Design review of a minibinder against an Actinomycetes cysteine dioxygenase

Target sequence: MNPTPIDTTALAELGASERPFRPEECADRARRAAAFVDTAALDRSGPGSYLLLWRNDNSEAWLNTWWQSRDTGYHDHQGSCVGVHVIEGAAWQEGLPVGGPRRARRYGPGESFSFPGSGVHRMDHDAGAVTVHVYSPPIEAIGHYEIVDGELHRTAGPPDEGSPASPRLLDALNSIGR

Starting binder, 69 residues: MTAFEKILKILKKGADQKAMQKVANILVDNGLDKKLMRKVFKAIKKMYGKKELDKFVDLLDAQYIHSQQ

Predicted complex (target, then binder):
Amino acid sequence: MNPTPIDTTALAELGASERPFRPEECADRARRAAAFVDTAALDRSGPGSYLLLWRNDNSEAWLNTWWQSRDTGYHDHQGSCVGVHVIEGAAWQEGLPVGGPRRARRYGPGESFSFPGSGVHRMDHDAGAVTVHVYSPPIEAIGHYEIVDGELHRTAGPPDEGSPASPRLLDALNSIGR
Amino acid sequence: MTAFEKILKILKKGADQKAMQKVANILVDNGLDKKLMRKVFKAIKKMYGKKELDKFVDLLDAQYIHSQQ
């Protein structure tokens, strides 16, 4: 039996709050969450996974493992801000904040960053990356974008974006018919 | 072993958060195939009831949204 890679109770306590986080608070929580992740216990078979660390009314946190590299493309979180902490490997982030300059930087182990809910960003994760992402409030939708002639243009998103935004997984598959 | 058989083995051990996250990961890895999801939703409802199914559906929805990044 493989040991559990996360301390669920400690993480739920870390995520508890009376109100949504500011971006810098998301990054602080992401950095602190690393203490409750046992990287030696991670399953490294396959392309990687998403592991929920906590989710409540005010925030959610995920452990992302990318055993293959992943470029997210330009996207937003439809009003939710984010904090990211790198546990292993590296990730590149390009931010296009509203009212501020484009910024791009690579982050390695022990480094954190945040990004406001109003902007568009893009991350490119190296193969082997392990990151924590804290979002506040929890994400309800993702917007996808491309840059055309120096301007952001909303796009349809990935191939399965045509699912009607999952509306709660198609009403729990039509109230579990058939 | 099929994806559904792997999921059933996990569910027979329990419905704690760890088990449900493994099941959700398998569904996402299988592209959220509707036939597989239906089988899994039925199994969870039968084994653990409507309240546990609703919790699982909320988890899977959050993971689907997260995977869209």

The site combined a sheet face around target Y50, L52 and W62, a pocket around target H75, H77 and Y135, and a C-terminal stretch including target R168 to I176. Binder helix 2 lay along the sheet and helix 3 against the C-terminal stretch. Helix 4 bridged the two regions, with binder Q69 reaching into the pocket.

Nothing here was measured: every structure and outcome is a computed prediction. Each candidate was made from, and compared with, the best design so far, called the reference. Numbered positions always belong to the binder.

Candidate 1. The variant with K to V at position 42 and D to Y at position 54 was predicted to bind less strongly. V42 still touched target I176 but lacked the lysine's hydrogen bond to the backbone of target R178. Y54 found no stable partner, whereas the aspartate had formed a salt bridge and a backbone hydrogen bond with target R168. Binder R38 and K45 also lost their contacts, suggesting a looser hold on the target's C-terminus.

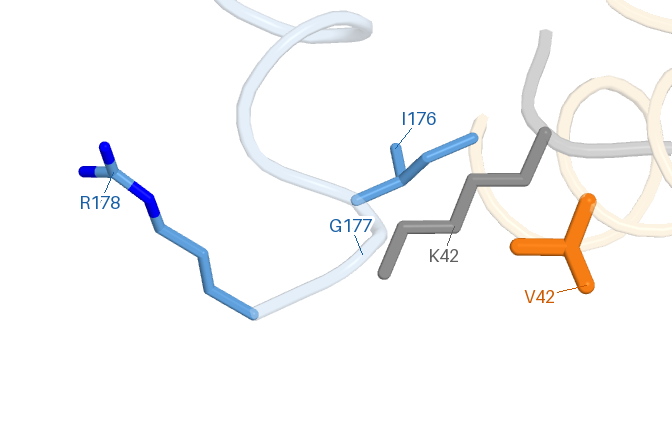
K to V at position 42 near target I176, G177 and R178, with the old side chain gray, the new one orange and target residues blue. Throughout, dashed lines are the polar contacts of just the one model drawn; only those that persist from model to model count as bonds in the text.

Candidate 2. According to the model, K to M at position 45, D to W at position 54 and Q to T at position 69 likely diminished binding. M45 kept the contact with target I176. W54 lay against target R168 and A172 but could not form the salt bridge. T69 retained its hydrogen bonds to target R70 and Y135 and lost those to target H75 and H77, presumably being too short to reach them.

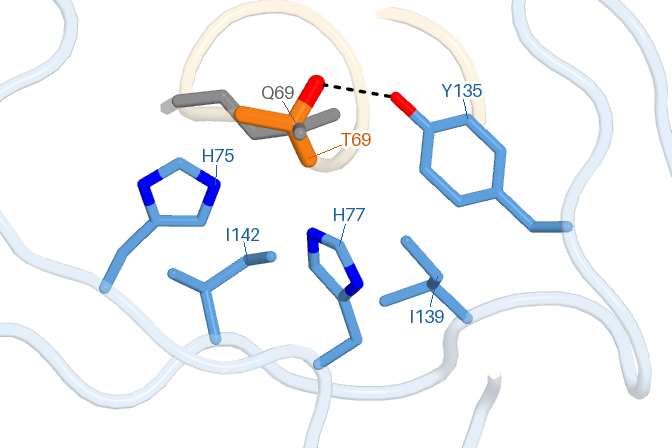
Q to T at position 69, with target H75, H77, Y135 and I142.

Candidate 3. With Q to I at position 21, Y to T at position 64 and H to Y at position 66, predicted affinity fell sharply. The binder could not be placed reliably, so its new contacts were unknown. Previously, Q21 had hydrogen-bonded to the backbone of target L52, Y64 had touched target S166, and H66 had sat among target Y50, W62 and Y135, hydrogen-bonded to target N64. Tyrosine may have crowded that aromatic cluster, although no mutation was isolated.

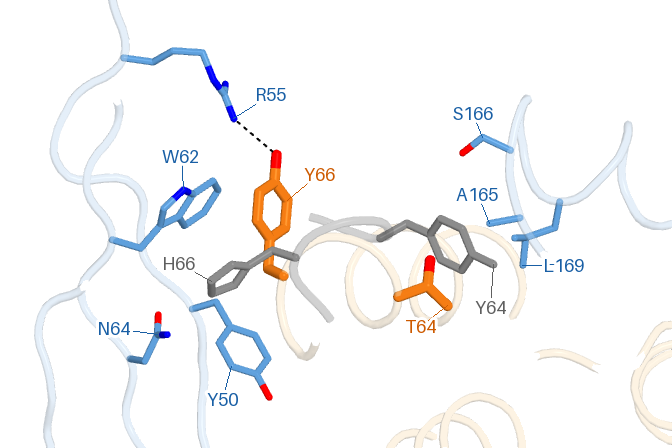
H to Y at position 66 and Y to T at position 64, with target Y50, W62, N64 and S166.

Candidate 4. As a result of N to W at position 25 and A to W at position 62, expected affinity decreased greatly. The model gave no trustworthy arrangement of the complex. N25 had hydrogen-bonded to the backbone of target Y50, and the binder's small alanine had rested against target R55 and W62. Either spot may have lacked room for an indole ring.

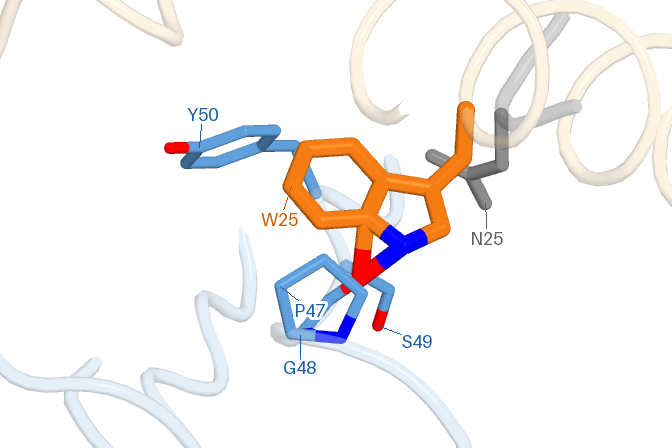
N to W at position 25, beside target P47, G48, S49 and Y50.

Candidate 5. The variant with Q to M at position 21 and K to N at position 34 was expected to bind more weakly. M21 still lay against target L51 and L52, but without an amide it lost the hydrogen bond to the latter's backbone. Position 34 traded contact with target L170 for target L173. The missing hydrogen bond was a plausible cost.

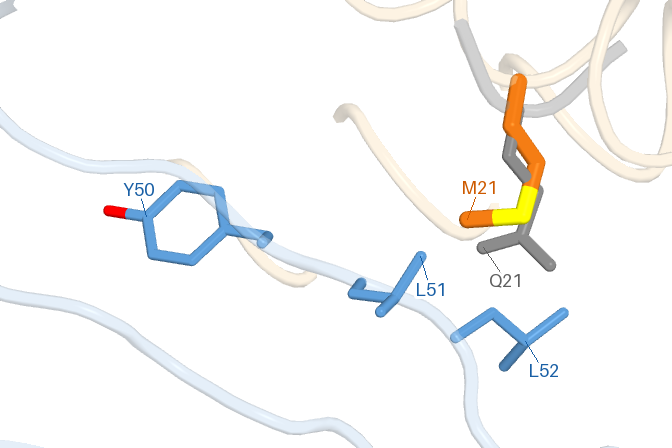
Q to M at position 21, with target Y50, L51 and L52.

Candidate 6. In the model, I to E at position 65 and Q to K at position 69 likely diminished binding severely. No dependable binding geometry emerged. I65 had contacted target I139 and E140, so glutamate may have met charge repulsion there. Lysine, whose side chain cannot accept hydrogen bonds, may also have been a poor substitute for the amide among target H75, H77 and Y135.

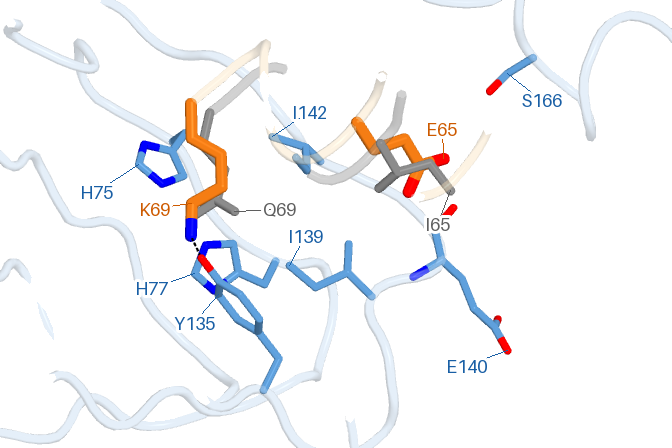
Q to K at position 69 and I to E at position 65, with target H75, H77, Y135, I139 and E140.

Candidate 7. With K to L at position 42 and Q to M at position 63, predicted affinity rose sharply. M63 contacted target Y50 as well as target W62, which the glutamine had already touched. A flexible, nonpolar side chain plausibly suited these aromatic rings. L42 stayed against target I176. The hydrogen bonds from positions 38 and 42 to the target's tail disappeared, so they seemed dispensable. Both mutations entered the reference.

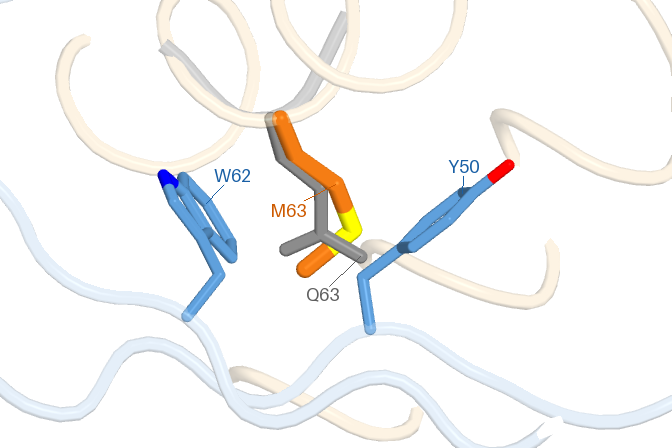
Q to M at position 63, with target Y50 and W62.

Candidate 8. As a result of K to Y at position 34 and M to Q at position 63, computed affinity dropped steeply. Y34 left target G162, kept target L170, and added contact with target L173 and a hydrogen bond to target N174. Binder V57 lost target A172. The restored Q63 touched both target Y50 and W62, so proximity alone did not explain the result. Polarity against those rings may have been the cost.

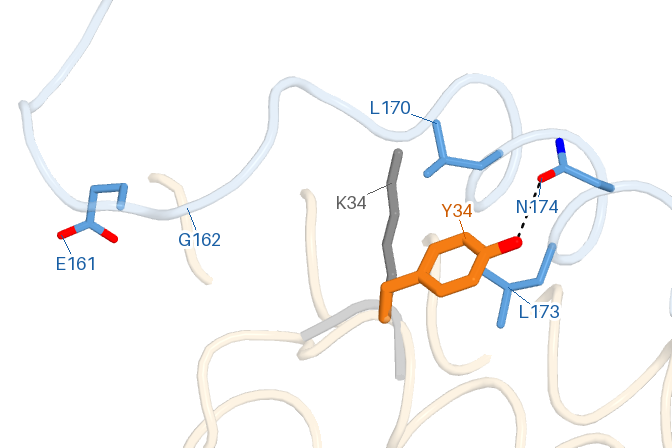
K to Y at position 34, with target G162, L170, L173 and N174.

Candidate 9. The variant with L to V at position 60 and I to L at position 65 was predicted to bind about as strongly. V60 kept the contact with target L169, while L65 extended from target I139 to target E140 and I142. Both swaps preserved nonpolar character, which may explain the tolerance. Neither was carried forward.

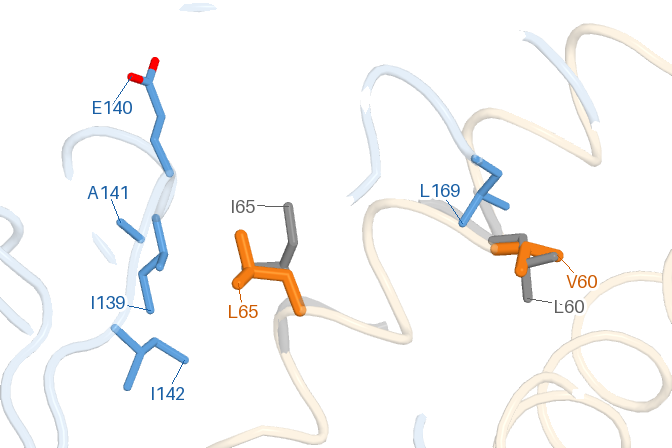
I to L at position 65 and L to V at position 60, with target I139, E140, I142 and L169.

Candidate 10. By the model's account, Q to Y at position 21 and L to V at position 60 likely weakened binding greatly. Y21 preserved the contacts with target L51 and L52, including the hydrogen bond, and V60 still met target L169. Binder K22 even gained a salt bridge to target D43, so the contacts offered little explanation. Because V60 had been tolerated in candidate 9, the bulky tyrosine was the likelier cause.

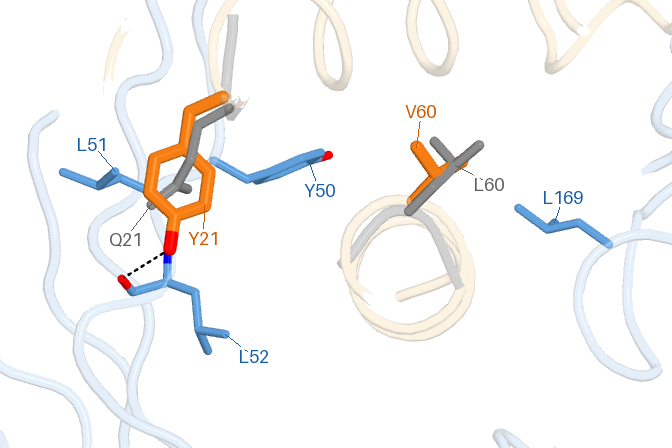
Q to Y at position 21 and L to V at position 60, with target L51, L52 and L169.

Candidate 11. With D to Q at position 54 and M to E at position 63, expected affinity fell a long way. Q54 lost the backbone hydrogen bond to target R168, and binder Q69 lost its hydrogen bond to target H75. E63 remained against target Y50 and W62, where shielding a carboxylate from water was probably costly.

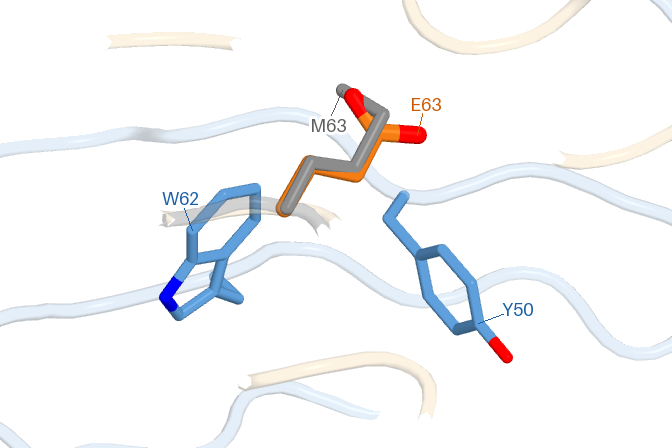
M to E at position 63, with target Y50 and W62.

Candidate 12. As a result of H to S at position 66 and Q to W at position 68, predicted affinity decreased sharply. S66 still touched target W62 and hydrogen-bonded to target N64, but lost target Y50 and Y135. W68 lay against target R70, T72, P158 and D160, giving up the backbone hydrogen bond to target H144. Binder Q21, L59 and A62 each lost a contact while helix 2 gained others, suggesting a shifted binder with an underfilled aromatic cluster.

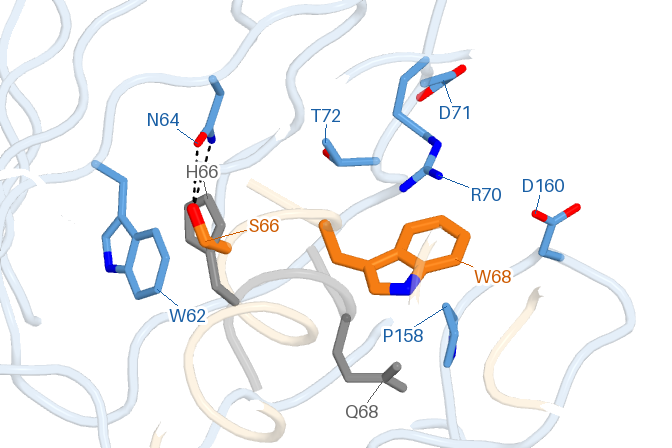
Q to W at position 68 and H to S at position 66, with target W62, N64, R70, T72, P158 and D160.

Candidate 13. The variant with K to L at position 18, D to Q at position 29 and D to T at position 58 was predicted to bind more strongly. L18 exchanged a hydrogen bond to the backbone of target P3 for contact with target T4 and I6. Position 29, previously without a stable partner, reached target P47 and hydrogen-bonded to the backbone of target G48. T58 replaced a salt bridge to target R168 with a hydrogen bond. A better-seated helix 2 may have explained the gain. All three mutations entered the reference.

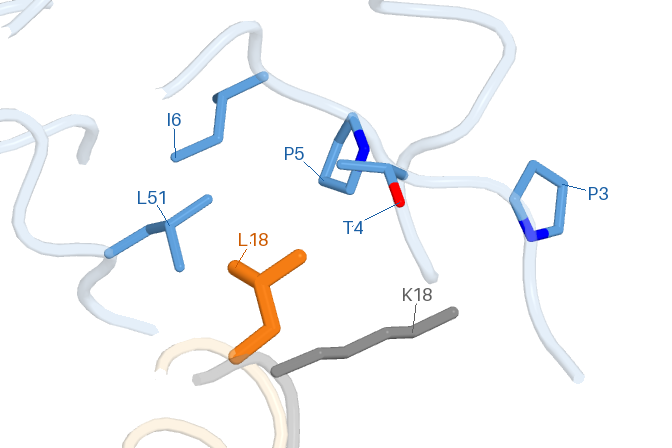
K to L at position 18, with target P3, T4, P5, I6 and L51.

Candidate 14. According to the model, R to I at position 38, K to R at position 45 and M to K at position 63 likely diminished binding greatly. I38 made firmer contact with target L173, and R45 kept target I176. K63 still touched target W62 but exchanged nonpolar contact with target Y50 for a hydrogen bond to its backbone. Binder N25 and Q29 lost their backbone partners, target Y50 and G48. The charged lysine may have disrupted that edge of the sheet.

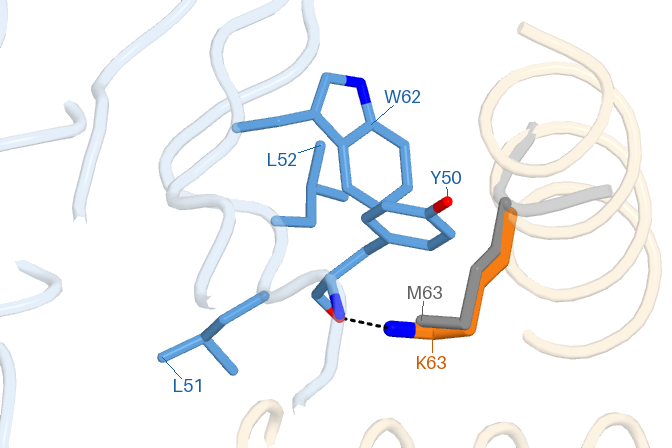
M to K at position 63, with target Y50, L51, L52 and W62.

Candidate 15. With Q to H at position 17 and Q to N at position 21, predicted affinity increased. Q17 had only grazed target T8 and L52, whereas H17 lay against target L52 and hydrogen-bonded to its backbone. N21 kept its own hydrogen bond to that residue and its contact with target L51. Binder L18 moved from target T4 and I6 to target P5 and L51. The shorter amide may have left room for the histidine. Both mutations entered the reference.

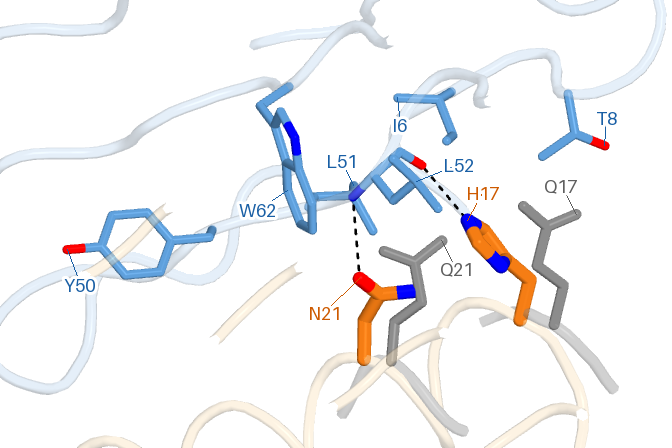
Q to N at position 21 and Q to H at position 17, with target T8, L51 and L52.

Candidate 16. After F to H at position 41, L to M at position 42 and I to K at position 65, computed affinity roughly held. H41 lost target A172 and L173, although it and M42 both touched target I176. K65 gave up target I139 and formed a salt bridge with target E140. That gain may have offset the reduced nonpolar contact. The reference was unchanged.

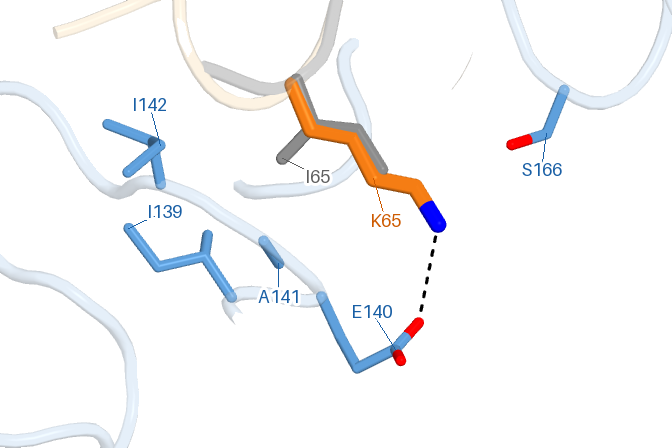
I to K at position 65, with target I139, E140 and I142.

Candidate 17. The variant with R to V at position 38, L to M at position 42 and M to I at position 63 was expected to bind about as strongly. Position 38 lost only glancing contacts, and M42 kept target I176. I63 contacted target Y50 and W62 as methionine had, suggesting that nonpolar character mattered more than exact shape. These mutations were not retained.

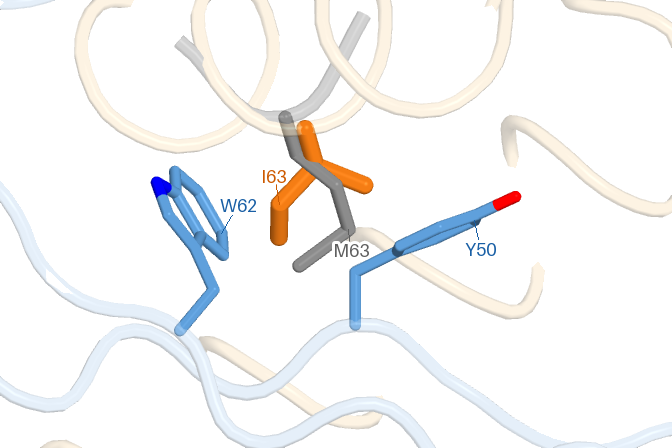
M to I at position 63, with target Y50 and W62.

The best design was candidate 15, which also carried the mutations of candidates 7 and 13. It was predicted to bind far more strongly than the starting binder, with a confidently modelled interface.

Final sequence: MTAFEKILKILKKGADHLAMNKVANILVQNGLDKKLMRKVFLAIKKMYGKKELDKFVTLLDAMYIHSQQ

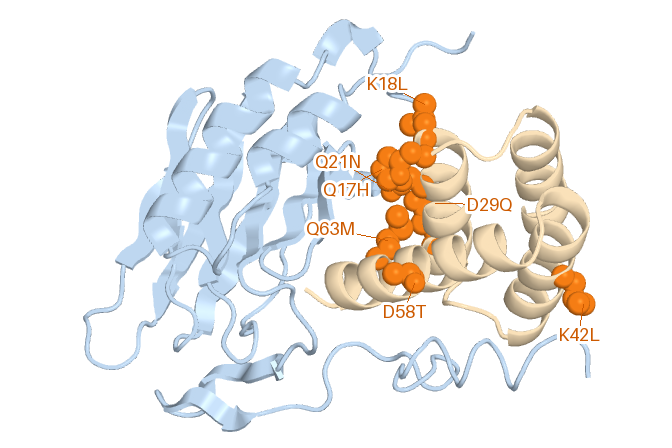
The final complex, with the target pale blue, the binder pale orange and side chains that differ from the start as orange spheres.

Mutations always came in groups, so the preferences of individual positions remained inferences. The clearest was at position 63, against target Y50 and W62, where the predictions favored nonpolar M or I over Q, E or K. Nearby, they favored keeping the small A62, H66 in the aromatic cluster, Q68 beside target H144, and Q69 hydrogen-bonded to target H75, H77 and Y135.

Along helix 2, the predictions favored polar side chains bonding to the target backbone from G48 to L52, supplied by binder H17, N21, N25 and Q29, with nonpolar L18 alongside. Nonpolar or aromatic replacements at positions 21 and 25 appeared only in candidates with weaker predicted binding.

Against the target's C-terminal stretch, the favored design used nonpolar M37, F41, L42, V57 and L60, with some latitude at positions 41, 42 and 60. T58 served in place of aspartate beside target R168, whereas every candidate replacing binder D54 fared worse, for reasons the final contacts did not explain. Beside target E140, position 65 tolerated I, L or K. Overall, the predictions argued against an acid at position 65, a charge at position 63, added bulk against the sheet, and the loss of binder H66 or Q69.